# Interface mutations in a minibinder against a peptidase A2 domain

The starting design was a 79-residue helical minibinder set against a short helix and neighbouring loops and strands of a peptidase A2 domain-containing protein from the Microgenomates group. All structures and outcomes were computed rather than measured, and real binding may differ.

Target sequence: MIYQYLDLQGNADTKFATYPLIPTLLLYKHQLIKTPIRGLIDSGAQRSYCHMVIGEYLRINFKKKKPVISTAANGTKFKGFLETINLLVSGRKIETPLIFSSQMNPIFPLVLGQEGFFSHFKICFNKSKDEFTVE

Starting design: MYKEEILKEFYDEAIERGAEIEELVFLLLLIKKKYGLSKKVVDKIADLIDEYSKIKSDDKEKLKKELVNKIREILEEND

Computed backbone of the complex, before any changes:
């Protein structure tokens, strides 16, 4: 499928910047967020991430989970919880392990990385036309 | 309840920032956590956002203002 890069209106730091954002439906067991969440396709991310409030709404029980700690490039610790959910994206249903964290940049509540997203698709970025494809 | 604060957040995101209606779902979940909204209220607003995200209109700003007014009604009915 062919997608357009999308802007993030109202943010002065990202005004007129466009990003490879793909509409993604999130499903956990019987819980579905009916309205697509825009996922940032990030080839520089080894893992995929989701904002923790989304996981809470999907009824993921984080109290029974052991946290996953990672270190950002600047040395700060990034805490999250690993859970596998289903994504409905680009006409397919895939299982994707996501790290749910409240430390996410709220501009990008869903980040789709190498593991669990890129492994399912052929992804081509054509920034010169502001387009990308997911097949 | 923090009705006026909540409505201002939706208005500012949709009208002042120019966010698309579907982008308001994540804001709703942040608002749920910040103000302690019940799941019943959140589900009603989420369904409304989904409904409005599918409406085709030449006047998006009018549609967004109508959405914010409907959100007000839900908040008032569920004091």
């Amino acid at each position: 499928m062919i997608y357009q890069y999308l802007d993030l209106q109202g943010n002065a730091d990202t005004k007129f910047a466009t990003y490879p954002l793909i509409p993604t439906l999130l499903l956990y067991k019987h819980q579905l967020i009916k309205t697509p969440i825009r996922g940032l396709i990030d080839s520089g991310a080894q893992r995929s991430y989701c904002h923790m409030v989304i996981g809470e709404y999907l009824r993921i029980n984080f109290k029974k989970k052991k946290p996953v700690i990672s270190t950002a490039a600047n040395g700060t610790k990034f805490k999250g919880f690993l859970e596998t959910i289903n994504l409905l994206v680009s006409g397919r249903k895939i299982e994707t392990p996501l790290i749910f964290s409240s430390q996410m940049n709220p501009i990008f509540p869903l980040v789709l990385g190498q593991e669990g997203f890129f492994s399912h698709f052929k992804i081509c970025f054509n920034k010169s036309k502001d387009e990308f494809t997911v097949e | 309840m923090y009705k006026e604060e909540i409505l201002k957040e939706f208005y500012d995101e949709a009208i002042e920032r120019g966010a698309e209606i579907e982008e308001l779902v994540f804001l709703l979940l942040l608002i749920k956590k910040k103000y302690g909204l019940s799941k019943k209220v959140v589900d009603k607003i989420a369904d409304l956002i989904d409904e409005y995200s599918k409406i085709k209109s030449d006047d998006k700003e009018k549609l967004k203002k109508e959405l914010v007014n409907k959100i007000r009604e839900i908040l008032e009915e569920n004091d």

Residues belong to the binder unless marked as the target's. Helix 2 supplied the hydrophobic centre of the interface: F26 lay among target H51, V53, I54, P106 and P109, with L29 and L30 alongside. Around them, E22 and E23 formed salt bridges with target R38, K33 with target E56, and D47 in helix 3 with target K34. R17 in helix 1 made a backbone hydrogen bond to target G10. This design served as the first lead.

## 1. E20→P and V68→I

Loop residue E20 grazed target R38, while V68 in helix 4 had no persistent target contact. According to the prediction, the pair left the binder about as good at holding the target, and it was not kept. P20 rested against target Q9 without evident benefit, and I68 stayed off the interface.

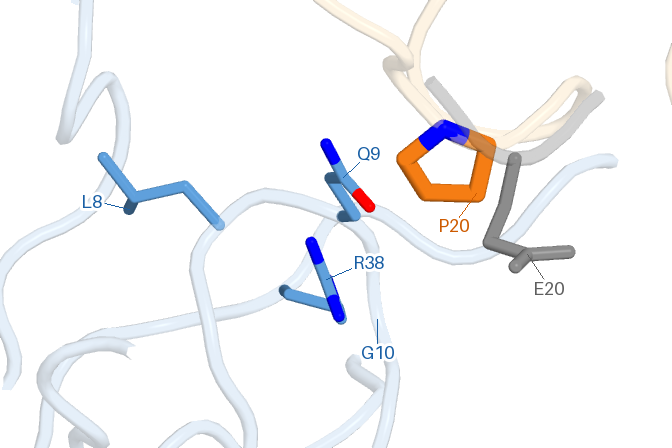
E20→P near target L8, Q9, G10 and R38, with the old side chain gray, the new one orange and target residues blue. Dashes in these pictures mark polar contacts in a single prediction; the discussion ignores those that don't recur across predictions.

## 2. G18→R and K33→F

Loop residue G18 brushed target Q9, and K33 lay against target V53 while pairing with target E56. The computed verdict was greatly reduced binding, and the current lead stood. The variant could not be placed reliably. Phenylalanine cannot form the salt bridge, and replacing glycine may also have strained the loop.

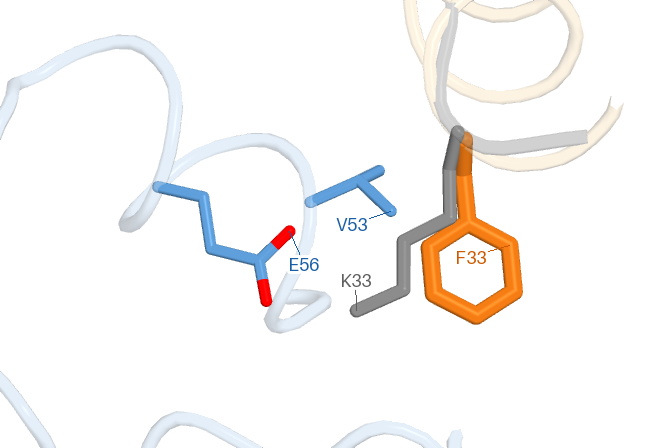
K33→F overlaid on the earlier pose, with target V53 and E56.

## 3. V42→W and D43→I

In helix 3, V42 touched target Y57 and D43 hydrogen-bonded to it. Upon mutation, the complex was predicted to form far less readily, and the pair was dropped. No dependable arrangement emerged. Tryptophan may have crowded the tyrosine, while isoleucine's side chain cannot hydrogen-bond.

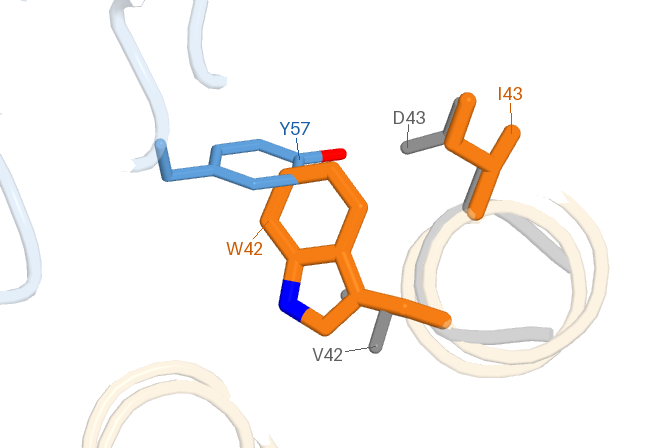
V42→W and D43→I overlaid on the earlier pose, with target Y57.

## 4. E22→Q and L29→D

E22 paired with target R38, and L29 nestled against target V53, I54 and Y57. The variant was flagged for a possible large loss of predicted affinity and discarded. Its position was uncertain. Burying a carboxylate against that hydrophobic helix face was probably costly, though the lost salt bridge could also have mattered.

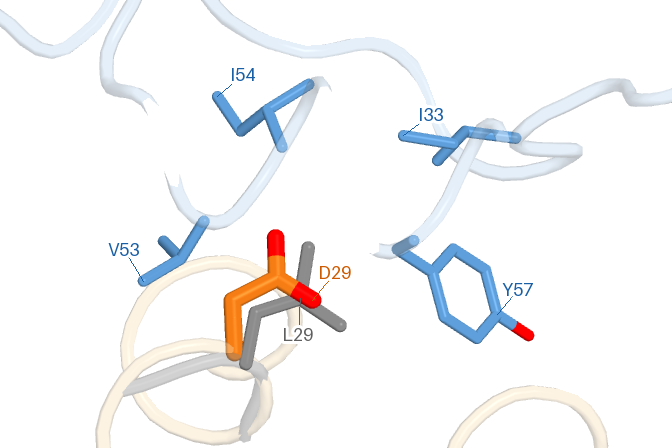
L29→D overlaid on the earlier pose, with target I33, V53, I54 and Y57.

## 5. L29→I and D43→E

L29 covered the target helix, where D43 bonded to target Y57. Benchmarked against the current lead, this variant ranked far lower for predicted binding and was rejected. It had no reliable placement. Both mutations preserved chemical character, suggesting that branching at position 29, length at position 43, or both mattered.

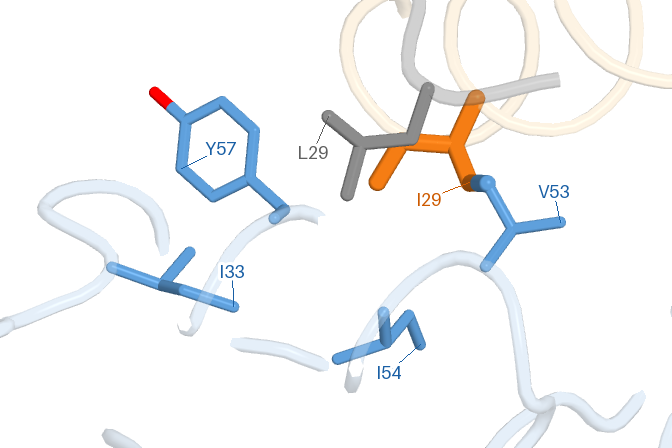
L29→I with target I33, V53, I54 and Y57.

## 6. K33→E and D50→G

K33 contacted target V53 and E56, and D50 in helix 3 hydrogen-bonded to target T35. The prediction made this binder far worse at holding the target, so neither mutation was kept. Its contacts were unresolved. Glutamate may have repelled target E56, while glycine removed a hydrogen-bonding group and could have loosened the helix.

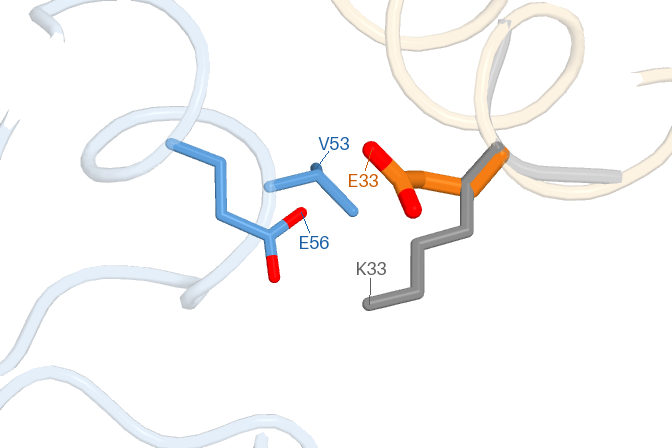
K33→E overlaid on the earlier pose, with target V53 and E56.

## 7. E23→I and L30→S

In helix 2, E23 lay along target R38 in a salt bridge, and L30 touched target V53. The verdict was sharply reduced predicted binding, leaving the lead unchanged. No clear binding mode appeared, plausibly because a charge pair and a hydrophobic contact were removed together.

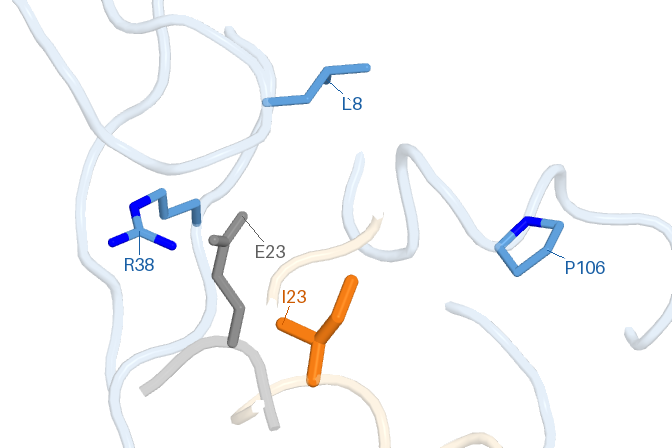
E23→I with target L8, R38 and P106.

## 8. E20→P and D43→L

E20 only skimmed target R38, whereas D43 bonded to target Y57. With these mutations, the complex was expected to form much less readily, and the variant was dropped. Its orientation was undefined. Since P20 had been tolerated in variant 1, D43→L was the likelier cause.

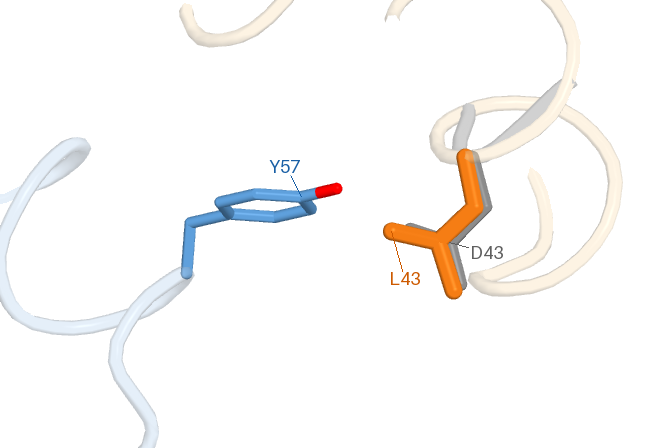
D43→L overlaid on the earlier pose, with target Y57.

## 9. E23→D and D43→S

These mutations shortened E23, a partner of target R38, and D43, a partner of target Y57. The prediction flagged a possible large affinity loss, and the current lead remained. No trustworthy complex emerged. Either shorter side chain might have failed to reach its partner.

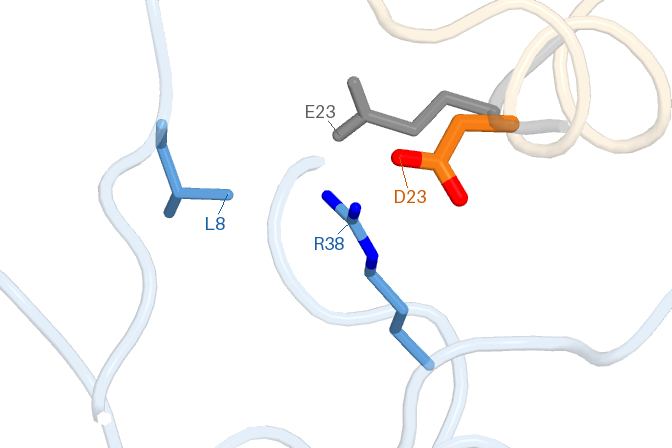
E23→D overlaid on the earlier pose, with target L8 and R38.

## 10. E23→D and S38→P

E23 paired with target R38, while S38, in the loop before helix 3, made no lasting target contact. Against the current lead, this variant ranked far higher for predicted binding, and both mutations were carried forward.

D23 kept the salt bridge, P38 stayed off the target, and E20 gained a backbone-to-backbone hydrogen bond with target Q9. Proline may have stiffened the loop, or aspartate may have drawn the binder closer, but neither effect was isolated. The result also pointed to D43→S as the likelier liability in variant 9.

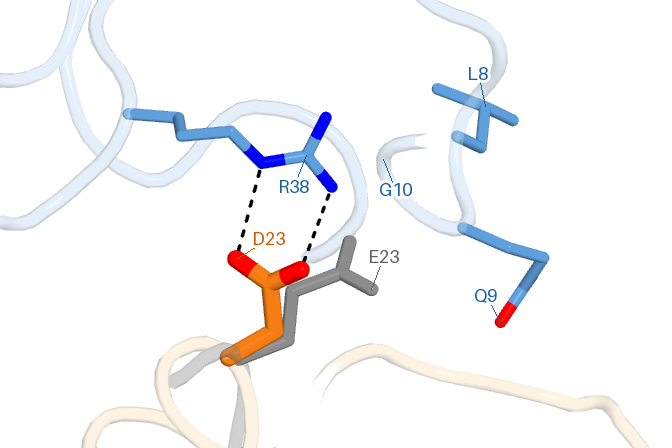
E23→D with target L8, Q9, G10 and R38.

## 11. L30→T and D50→K

L30 touched target V53, and D50 bonded to target T35. According to the prediction, the binder became much worse at holding the target, and the pair was discarded. No settled placement was found. Threonine offers less hydrophobic surface, and lysine may have been repelled by target K34.

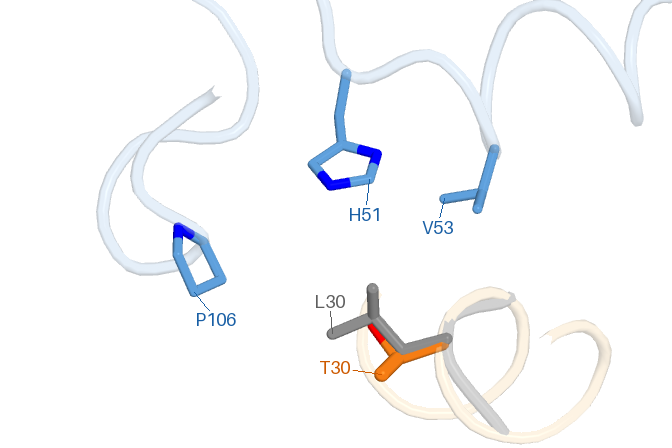
L30→T overlaid on the earlier pose, with target H51, V53 and P106.

## 12. V25→I and L30→N

In helix 2, V25 rested on target T35 and L30 on target V53. The computed verdict was much weaker binding, so neither mutation was retained. New contacts could not be assigned. As in variants 7 and 11, a polar residue at position 30 probably suited the target valine poorly, although each case included a second mutation.

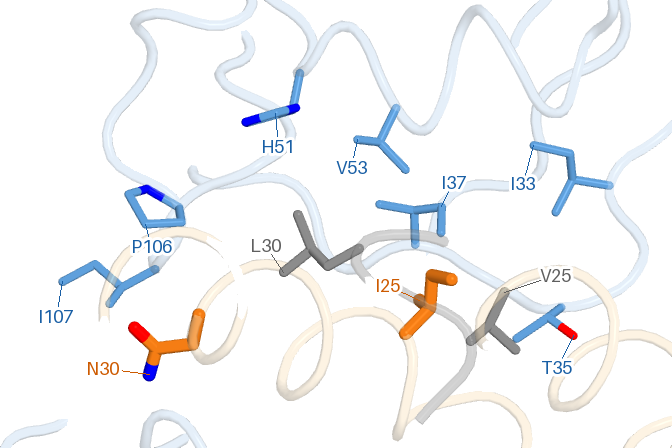
V25→I and L30→N with target I33, T35, I37, H51, V53, P106 and I107.

## 13. E20→L and D43→V

E20 bonded to the backbone of target Q9 and touched target G10, while D43 bonded to target Y57. Upon mutation, the modelled complex formed far less readily, and the lead was unchanged. Its geometry was uncertain. The loss resembled earlier D43 replacements, though leucine in the loop may have contributed.

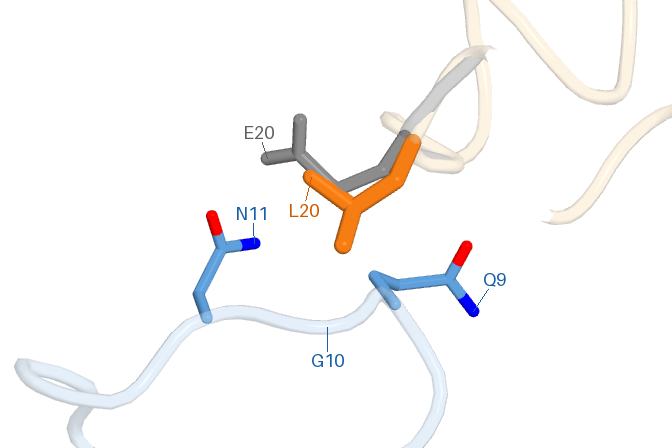
E20→L overlaid on the earlier pose, with target Q9, G10 and N11.

## 14. E20→P and V25→L

E20 engaged target Q9 and G10, and V25 met target T35. The pair was flagged for a possible gain in predicted affinity, outranking the current lead and replacing it.

P20 lay against target Q9 and R38, and L25 kept the contact with target T35. R17 gained a backbone hydrogen bond to target Q9, and D50 now touched target K34. Meanwhile, V42 lost its packing and D43 its hydrogen bond with target Y57. Since P20 had brought no evident gain in variant 1, the benefit may have come from leucine, which favors helices more than valine does, or from proline in its new surroundings.

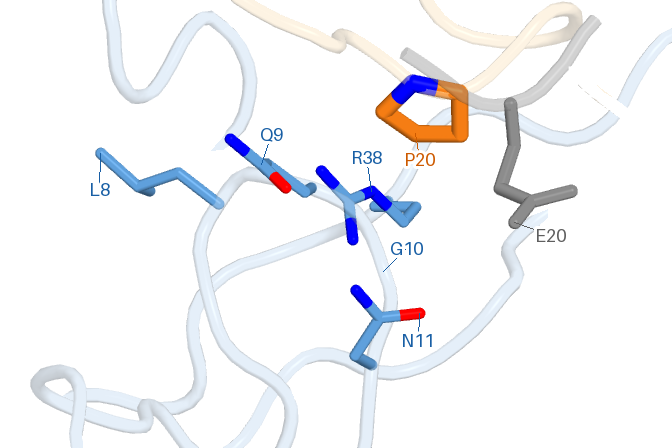
E20→P with target L8, Q9, G10, N11 and R38.

## 15. F26→W and D50→Y

F26 occupied the central hydrophobic patch, while D50 touched target K34 and bonded to target T35. Benchmarked against the current lead, the variant ranked lower for predicted binding and was not kept.

W26 retained the same neighbours and added a hydrogen bond to the backbone of target P106. Y50 still touched target K34 but no longer bonded to target T35. Also lost were the contacts of R17 with target Q9, P20 with target R38 and L29 with target V53, suggesting that added bulk had shifted the binder.

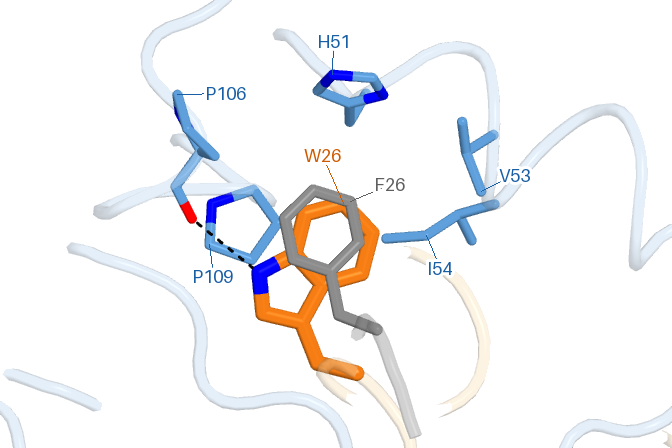
F26→W with target H51, V53, I54, P106 and P109.

## 16. R17→K and G18→R

R17 made a backbone hydrogen bond to target Q9, which G18 grazed. The prediction left the binder about equally able to hold the target, and the current lead stayed. R18 now leaned on target Q9, K17 scarcely reached it, and P20 lost its packing against target R38. These changes may have cancelled out. The tolerance of R18 also made K33→F the likelier problem in variant 2.

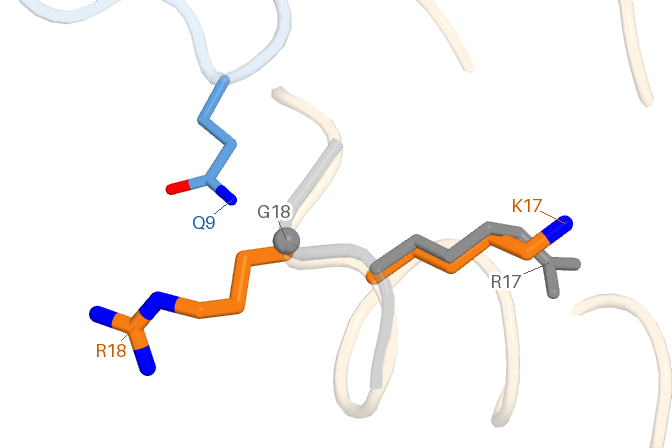
R17→K and G18→R with target Q9.

## 17. P20→M and D43→M

P20 contacted target Q9 and R38, while D43 by now only brushed target Y57. The verdict was a large drop in predicted binding, and the pair was rejected. No credible placement emerged. Methionine may have loosened the loop at position 20. Any cost at position 43 was not explained by its faint contact.

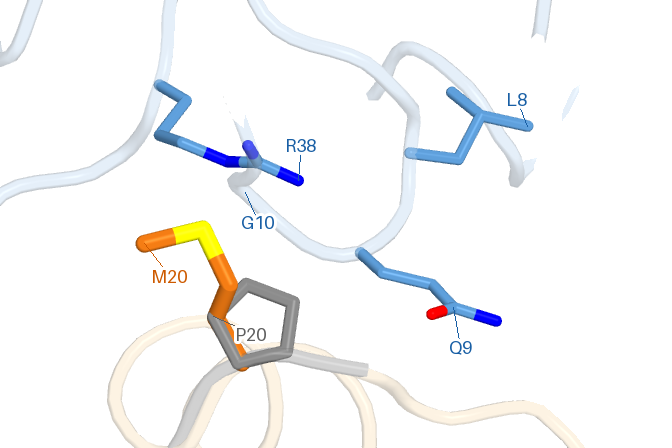
P20→M overlaid on the earlier pose, with target L8, Q9, G10 and R38.

## 18. L30→E and D50→L

L30 sat on target V53, and D50 engaged target K34 and T35. After mutation, the complex was predicted to form far less readily, and neither change was kept. The interface was unresolved. A charge facing hydrophobic surface and a nonpolar group facing a polar loop were both plausible causes.

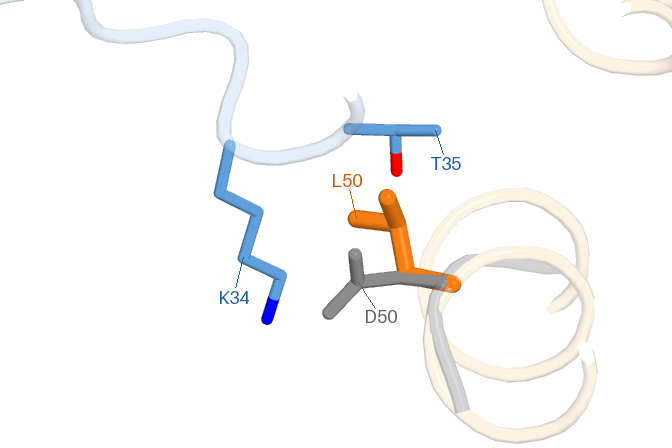
D50→L overlaid on the earlier pose, with target K34 and T35.

## Final design and target preferences

The best design was variant 14, which carried E20→P, E23→D, V25→L and S38→P. It ranked far above the start for predicted binding, and its interface was modelled with confidence.

Final design: MYKEEILKEFYDEAIERGAPIEDLLFLLLLIKKKYGLPKKVVDKIADLIDEYSKIKSDDKEKLKKELVNKIREILEEND

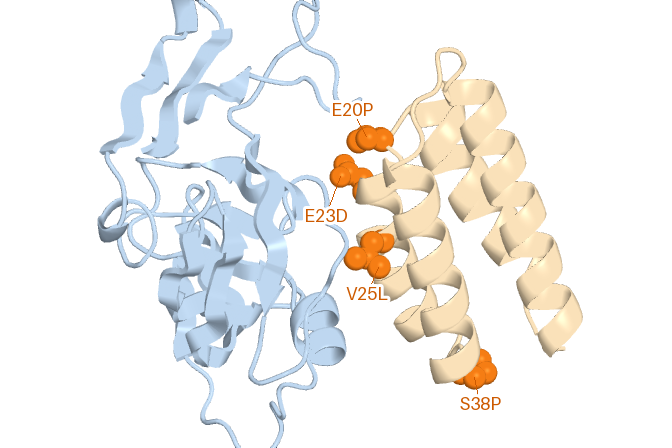
The final complex, with the target pale blue, the binder pale orange and side chains that differ from the start as orange spheres.

The predictions favored a hydrophobic centre of F26, L29 and L30 against the target helix bearing V53, I54 and Y57, with F26 also reaching target H51, P106 and P109. Around it they favored complementary polar groups: an acid at position 23 for target R38, lysine at 33 for target E56, and aspartate at 50 for target K34 and T35. D47 also paired with target K34 but was never varied. The gains came with D23 plus P38, and with P20 plus L25, each pair combining a loop proline with a conservative change in helix 2.

The predictions disfavored polar residues at 29 or 30, loss of the positive charge at 33, and added aromatic bulk at 26 and 50 together. Every variant replacing D43 also fared far worse, so aspartate appeared worth keeping there, although the final contacts did not explain why. Because mutations always came in pairs, these preferences for single positions remain inferences.